Q: The target is phthalate dioxygenase reductase from Actinomycetes: MSSTKPETTGNGTGNKPFSVYLALSEKEYEVPADKSILKVLEEAGESVISSCQEGTCGTCETPVLSGTVDHRCRVLDDEEREANDTMMICVSRACGNRLELDM

The starting nanobody is: QVQLVESGGRLVQTGGSLRLSCAASGDIDSIFQEGWFRQAPGKEREFVAAISWKYDRPYYADSVAGRFTISRDNAKNTVALQMNSLKPEDTAIYYCAARSSGYYLPYYHYWGQGTQVTVSS

The two are predicted to dock like this:
């Protein structure tokens, strides 16, 4: 129905929708609660490489320019997560409504 | 313009060990992540291991986790892959690859020529 309002309701997994801005591409995408950033980018025709899609292989690691990451990966330690300067786009999400990525 | 040169590939027996090395030169200051991929005949190239430059955080494909170790030597601009407990299915050409920051998507933009690893039974 409304494409002008973000969905704030999660899908029962604790996920909520957010937007991601790709700063180098100057494109913005909506990430629904039931899809990862990586999946959204693949479906939009962006060329991405991912091996495991489970946050363990590092191929989806992406520098973060702004926004607070909700880290879901198992490879970053507490200090790396708190630095908030990189994320695994195959599994991790946003704490707020928006992330800006170095992409 | 980053140049990557692999070395160390050879024939080894099942259960053996081998160390691959990748030397990087050129405009290396922009490198964000380096890794290893491999390609067996008739198959698509697959991810093996990677290491991020900022945190030296290694990442491994499930098929090699616990057997392979990736490491980086900043003083020599080299990345190494220590391969232990080798199996015939590890037989492939191994490629070193690098990603630079500031590219639009997470691509490996630079590739070496490859080094052959053959594991015999």
């Amino acid at each position: 129905m409304s494409s002008t309002k973000p969905e704030t309701t999660g899908n029962g997994t604790g996920n909520k929708p957010f937007s991601v801005y790709l700063a180098l591409s100057e494109k913005e995408y909506e990430v629904p609660a039931d899809k990862s950033i990586l999946k959204v980018l693949e479906e939009a025709g962006e060329s991405v490489i991912s091996s495991c899609q489970e946050g363990t292989c590092g191929t989806c690691e992406t520098p973060v320019l702004s926004g607070t990451v909700d880290h879901r990966c198992r490879v970053l330690d507490d200090e790396e997560r708190e630095a908030n300067d990189t994320m695994m786009i195959c599994v991790s999400r946003a704490c707020g409504n928006r992330l800006e990525l170095d992409m | 313009q980053v140049q990557l040169v692999e070395s160390g590939g050879r024939l080894v027996q099942t259960g053996g060990s081998l160390r691959l090395s990748c030397a990087a030169s050129g405009d290396i200051d922009s490198i964000f992540q380096e890794g290893w991929f491999r390609q067996a005949p008739g198959k698509e190239r697959e991810f093996v291991a990677a290491i991020s430059w900022k945190y030296d955080r290694p990442y491994y494909a499930d098929s090699v986790a616990g057997r392979f170790t990736i490491s980086r030597d900043n003083a020599k601009n080299t990345v190494a892959l220590q391969m232990n407990s080798l199996k015939p299915e590890d037989t492939a050409i191994y490629y070193c690859a690098a990603r630079s920051s500031g590219y639009y998507l997470p691509y490996y933009h630079y590739w070496g020529q490859g080094t052959q690893v053959t594991v015999s039974s």

A: All structures and binding changes here are a model's predictions, not measurements.

Q: Numbering the nanobody sequentially, what comes of arginine in place of Ser52 and threonine in place of Pro58 in CDR2, with glycine in place of Tyr107 in CDR3?

A: They are predicted to diminish binding. Neither version docks reliably, so contacts cannot say why. The starting design remains the incumbent, the best so far.

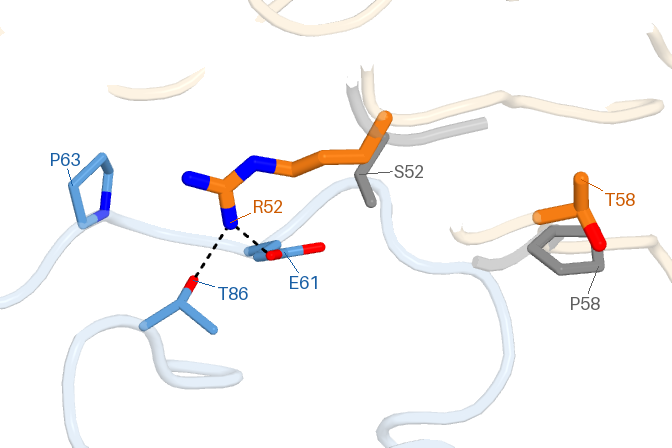
Arg52 and Thr58 near target Glu61, Pro63 and Thr86, with old side chains gray, new ones orange and target residues blue. These views use one predicted model apiece and draw its polar contacts as dashes; some don't hold up in repeat predictions, and the text doesn't count them.

Q: What about tyrosine in place of Arg99, asparagine in place of Gly102 and valine in place of Tyr103, all in CDR3?

A: This variant underperforms in silico, and its position on the target stays uncertain.

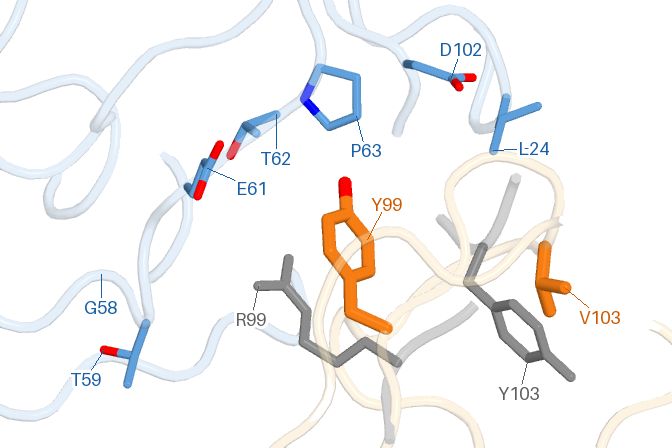
Tyr99 and Val103 near target Leu24, Glu61 and Asp102.

Q: And threonine in place of Phe32 in CDR1, with serine in place of Tyr107 and phenylalanine in place of Tyr108 in CDR3?

A: It is predicted to bind worse. Two aromatic rings are lost, but no dependable pose ties that to the result.

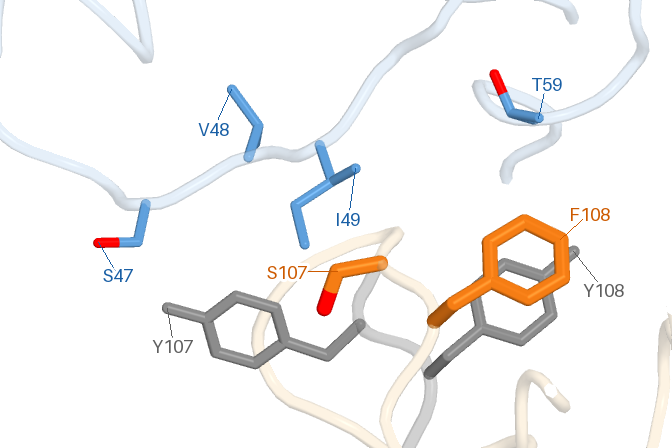
Ser107 and Phe108 near target Ser47, Val48 and Ile49.

Q: The next step puts threonine in place of Ser52, plus glutamine in place of Tyr104 and threonine in place of Tyr108 in CDR3. Its effect?

A: Predicted binding is about the same. Docking stays unresolved, and the incumbent stands.

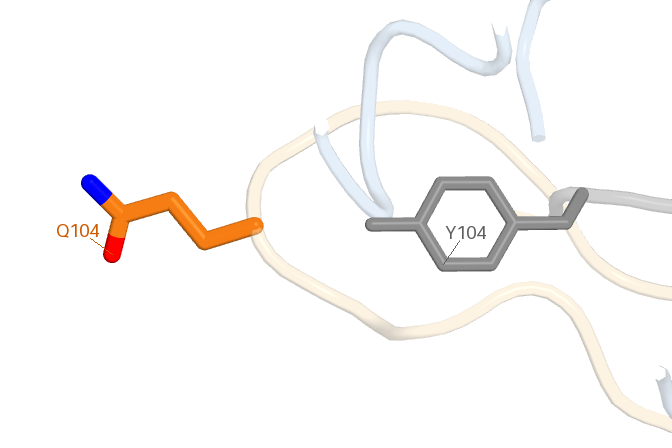
Gln104, with the old binder overlaid on the new pose and no target residue close enough to draw.

Q: How about serine in place of Tyr55 and phenylalanine in place of Tyr59 in CDR2, with lysine in place of Leu105 in CDR3?

A: The nanobody is less likely to bind, by the model, with no trustworthy contacts to explain it.

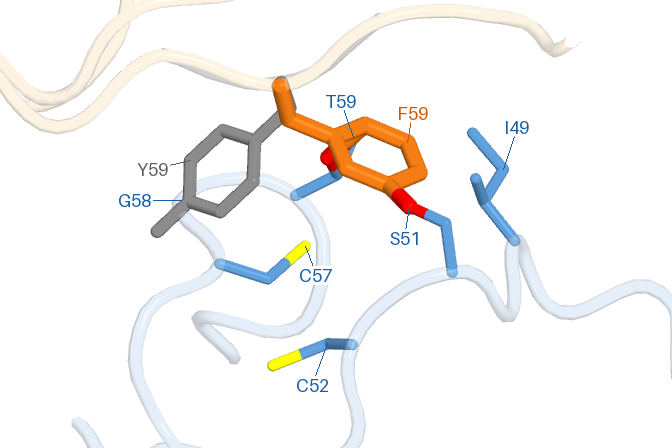
Phe59 near target Ile49, Cys57 and Thr59, with the old binder overlaid on the new pose.

Q: Tyrosine in place of Arg57 in CDR2, with lysine in place of Arg99 and arginine in place of Tyr107?

A: Together they are predicted to diminish binding. The pose remains in doubt.

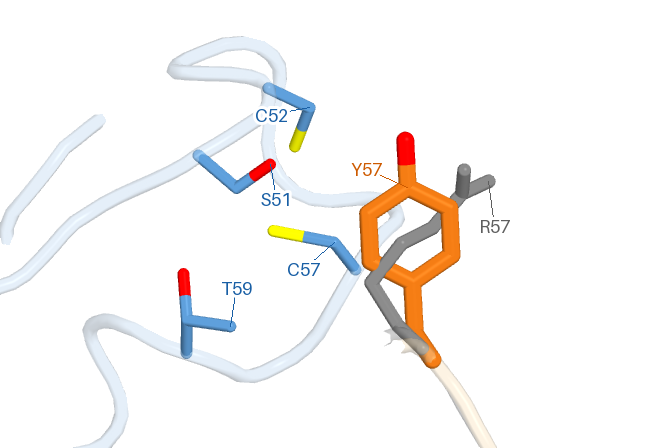
Tyr57 near target Ser51, Cys52 and Cys57, with the old binder overlaid on the new pose.

Q: What follows from methionine in place of Gln33 in CDR1, arginine in place of Ser52 and glutamate in place of Leu105?

A: That combination underperforms in silico, again without a settled interface.

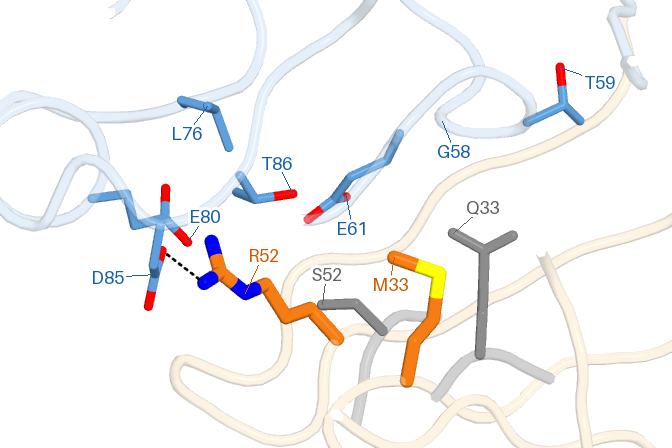
Met33 and Arg52 near target Glu61, Glu80 and Asp85.

Q: And lysine in place of Tyr59, aspartate in place of Tyr107 and phenylalanine in place of Tyr108?

A: It is predicted to bind worse. Two rings give way to charges, though uncertain docking leaves the cause open.

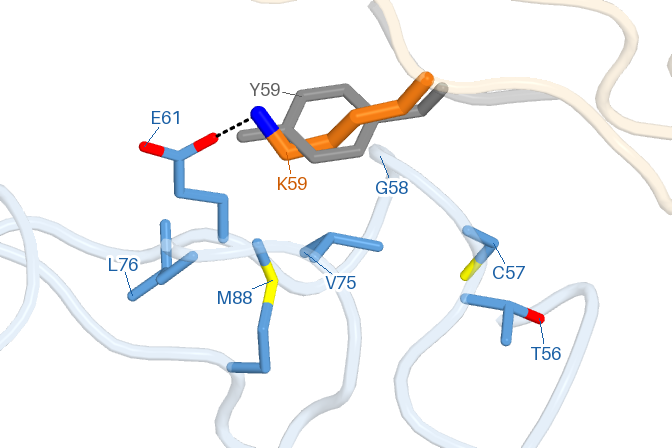
Lys59 near target Cys57, Glu61 and Met88.

Q: What does alanine in place of Tyr59 do alone?

A: Predicted binding hardly moves, and the mutation is not kept. Without a defined interface, this says little about the ring's value.

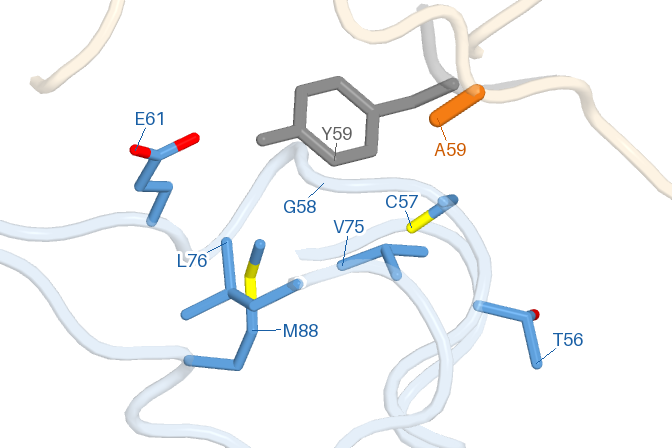
Ala59 near target Cys57, Glu61 and Met88.

Q: And lysine in place of Arg99 alone?

A: It performs about equally in silico. The positive charge is preserved, the pose is still unclear, and the starting design stays.

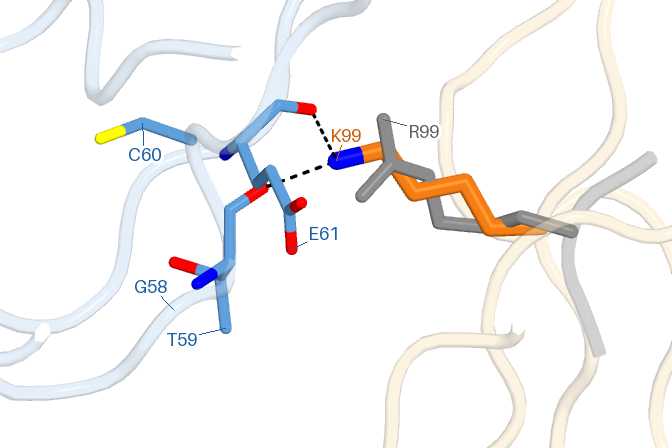
Lys99 near target Gly58, Thr59 and Glu61.

Q: What about methionine in place of Gln33, histidine in place of Tyr55 and leucine in place of Pro106 in CDR3?

A: They are predicted to boost binding greatly, and all three enter the incumbent. A credible pose appears. The nanobody's Met33 lies against target Glu61, while His55 rests on target Glu80 and hydrogen-bonds to Asp85. Leu106 settles against target Val48, Ile49 and Thr59.

Leucine plausibly suits this largely hydrophobic patch, and removing proline frees the loop's backbone. No mutation earns the credit alone, and Met33 has already appeared in a combination that underperformed.

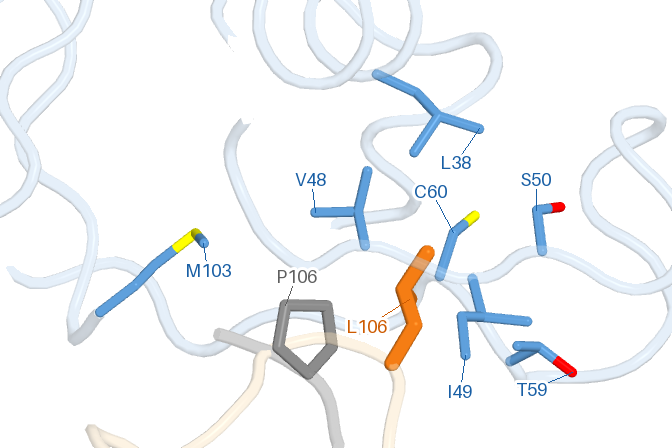
Leu106 near target Val48, Ile49 and Thr59.

Q: Now glutamine in place of Met33, tyrosine in place of His55 and asparagine in place of His109 in CDR3?

A: This is far less likely to bind, by the model, and is dropped. The pose dissolves, taking the contacts of Met33 and His55 with it. His109 had no lasting contact, so the two reversions are the likelier cause. Leu106 apparently cannot hold this variant in position by itself.

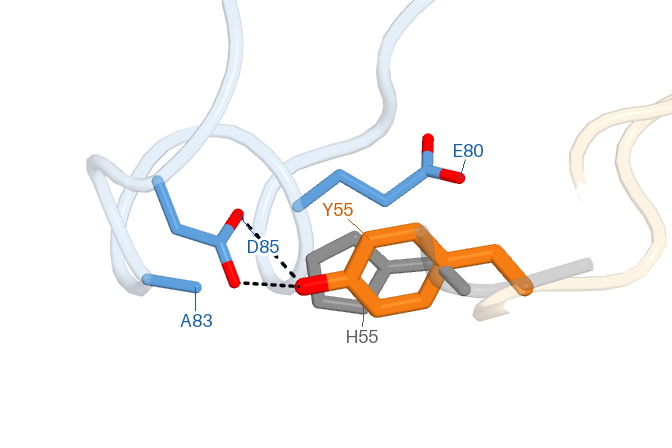
Tyr55 near target Glu80, Ala83 and Asp85.

Q: How does the incumbent fare with arginine in place of Ser52, and in CDR3 tyrosine in place of Ser101 and serine in place of Leu105?

A: It is predicted to bind far better, and the mutations carry forward. Ser52 hydrogen-bonded to target Glu61; the longer, positive Arg52 lies along it and forms salt bridges with both Glu61 and Glu80. Position 101 trades a hydrogen bond and packing at target Asp102 for a ring against Pro63. Leu105 nestled against target Ile89 and Met103, whereas Ser105 only grazes Met103.

Elsewhere, the nanobody's Phe32 meets target Thr86, and framework Phe47 meets target Thr59. Its Lys54 leaves target Pro63 and Thr86 to pair with Asp85, and His55 leaves Glu80. Charge matching and ring packing probably both help. Arg52 also featured in variants that underperformed, so any benefit seems to depend on context.

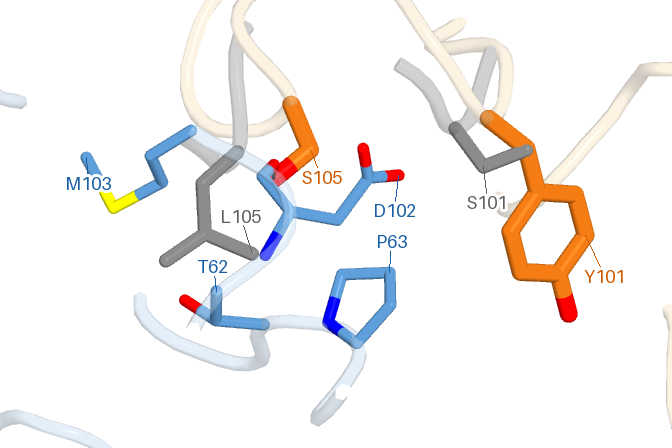
Ser105 and Tyr101 near target Pro63, Asp102 and Met103, with the old binder overlaid on the new pose.

Q: Phenylalanine in place of Arg52, proline in place of Gly102 and glutamine in place of Leu106?

A: The variant greatly underperforms in silico, and no reliable pose survives. Phenylalanine cannot form Arg52's salt bridges. Gly102's backbone hydrogen-bonded to target Asp102, and proline lacks an amide hydrogen to donate. Glutamine is polar where Leu106 fitted against target Val48, Cys60, Ile89 and Met103. Any of these could be responsible.

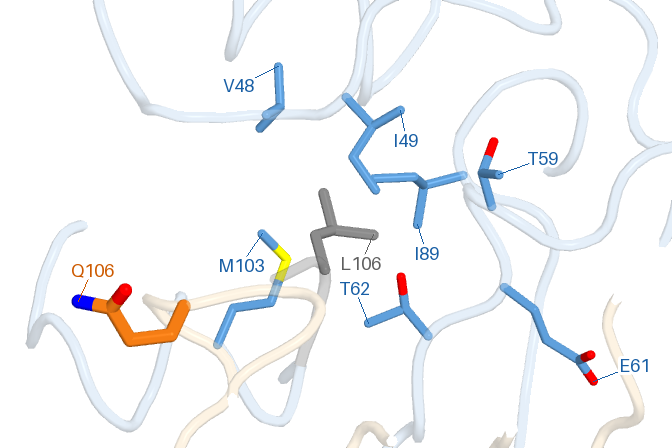
Gln106 near target Val48, Ile89 and Met103, with the variant overlaid on the earlier design's pose.

Q: What about lysine in place of Arg57, arginine in place of Tyr103 and glutamine in place of Tyr108?

A: These are predicted to diminish binding sharply, so the incumbent stays. Docking becomes uncertain. Arg57 hydrogen-bonded to the backbone of target Val75 and paired with Glu80, and lysine, with fewer donors, may not manage both. Tyr103 only brushed target Leu24 and Asp102, and Tyr108 had no consistent contact, but either could support the loop's shape.

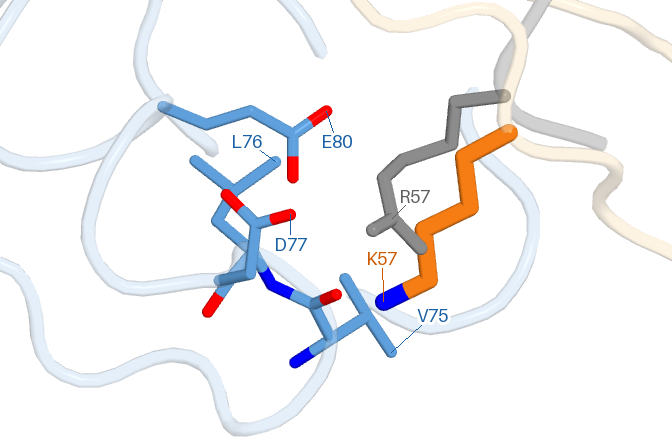
Lys57 near target Val75, Asp77 and Glu80, with the variant overlaid on the earlier design's pose.

Q: And threonine in place of Ser100 in CDR3?

A: It outperforms the incumbent in silico and replaces it. Neither side chain steadily contacts the target. However, the nanobody's Ser105 gains a hydrogen bond to the backbone of target Ser47, and Leu106 reaches target Thr62, while Tyr104 leaves target Met103. The branched threonine may work indirectly by shaping CDR3.

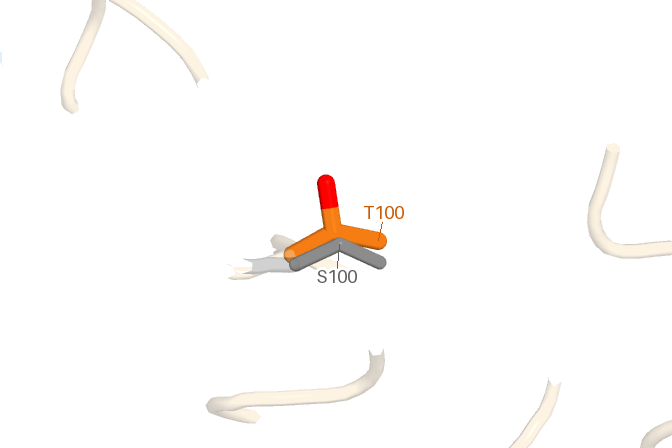
Thr100, with no target residue close enough to draw.

Q: What does serine in place of Tyr101 do?

A: The nanobody becomes much less likely to bind, by the model, so tyrosine stays. Its ring lay against target Pro63, whereas serine just skims Asp102. The contacts of Phe32 with target Thr86, Ser105 with Ser47 and Leu106 with Thr62 also vanish. This single reversion suggests that the ring, a good match for proline's nonpolar surface, steadies the wider interface.

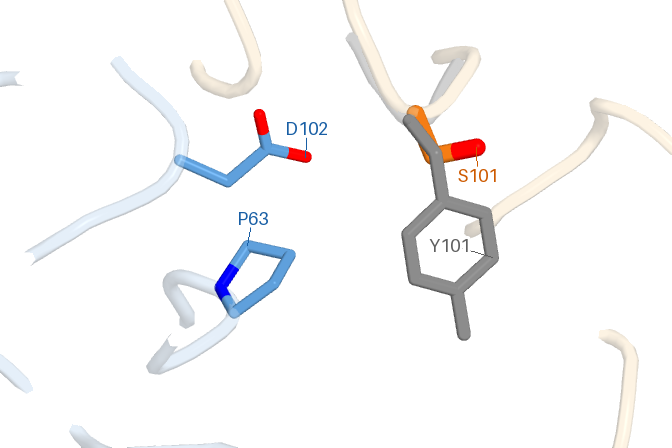
Ser101 near target Pro63 and Asp102.

Q: And arginine in place of Tyr59?

A: It is predicted to bind far worse and is not kept. Tyr59 sat against target Cys57, Gly58 and Met88 and hydrogen-bonded to Glu61. Arginine instead touches Val75 and forms salt bridges with Glu61 and Glu80. The nanobody's Arg52 loses its Glu80 bridge and Glu61 packing, turning to Asp85 and Thr86, while Lys54 loses Asp85 and Phe32 picks up Thr62. The extra charge seems to compete for partners already taken, while sacrificing the ring's packing.

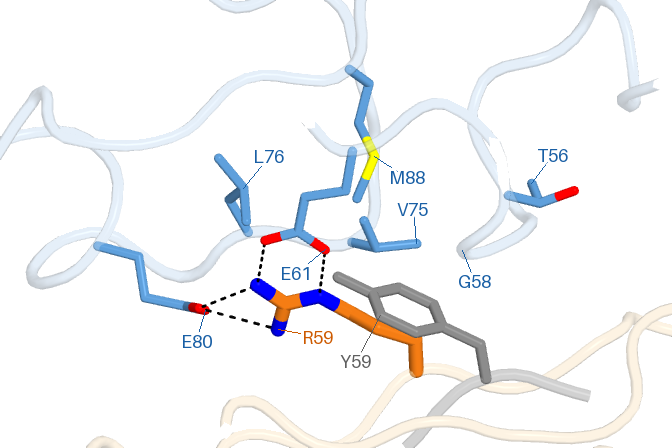
Arg59 near target Glu61, Val75 and Glu80.

Q: Phenylalanine in place of Tyr59?

A: It underperforms by a wide margin in silico, leaving the incumbent unchanged. The ring keeps its packing and adds target Thr56 and Val75, but has no hydroxyl to bond with Glu61. The nanobody's Arg57 now pairs with Glu61, while Arg52 loses Glu80, Lys54 loses Asp85 and Phe32 leaves Thr86. Tyrosine's hydroxyl probably helps organize this network.

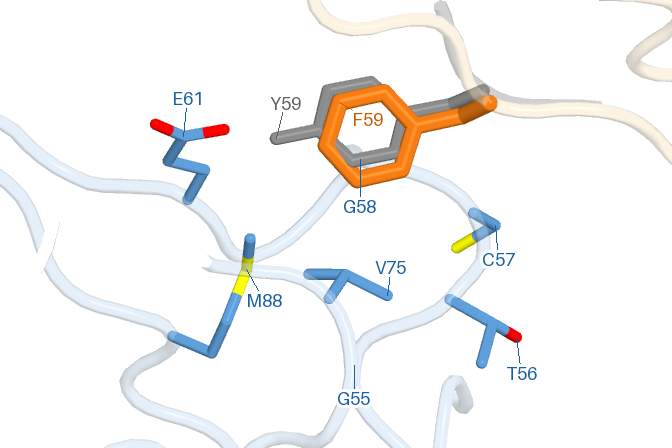
Phe59 near target Cys57, Glu61 and Met88.

Q: Which design is best overall?

A: The one carrying Met33, Arg52, His55, Thr100, Tyr101, Ser105 and Leu106, which is predicted to bind far better than the start and has a well-defined modelled interface: QVQLVESGGRLVQTGGSLRLSCAASGDIDSIFMEGWFRQAPGKEREFVAAIRWKHDRPYYADSVAGRFTISRDNAKNTVALQMNSLKPEDTAIYYCAARTYGYYSLYYHYWGQGTQVTVSS

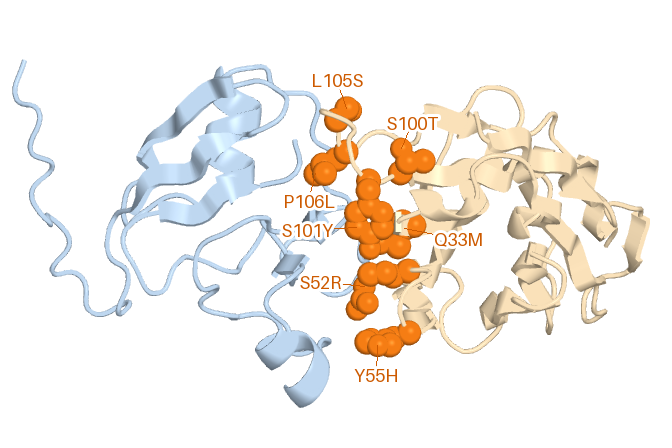
The final complex, with the target pale blue, the binder pale orange and side chains that differ from the start as orange spheres.

Q: What does this target want from a binder?

A: The predictions favor well-placed positive charges facing its acidic residues: the nanobody's Arg52 at target Glu61 and Glu80, Arg57 at Asp77 and Glu80, and Lys54 at Asp85. Target Glu61 is a hub, also meeting Phe32, Met33 and Tyr59, with Arg99 bonding to its backbone.

They also favor hydrophobic leucine at binder position 106, against target Val48, Cys60, Ile89 and Met103, with Ser105 and Tyr107 beside target Ser47. Single mutations give the clearest support: tyrosine at 59 for both ring and hydroxyl, tyrosine at 101 against target Pro63, and threonine at 100.

In this pose, they argue against arginine or phenylalanine at 59 and a small serine at 101. Less certainly, because those mutations came in groups, they warn against losing either arginine at 52 or 57, putting proline at 102 or making 106 polar.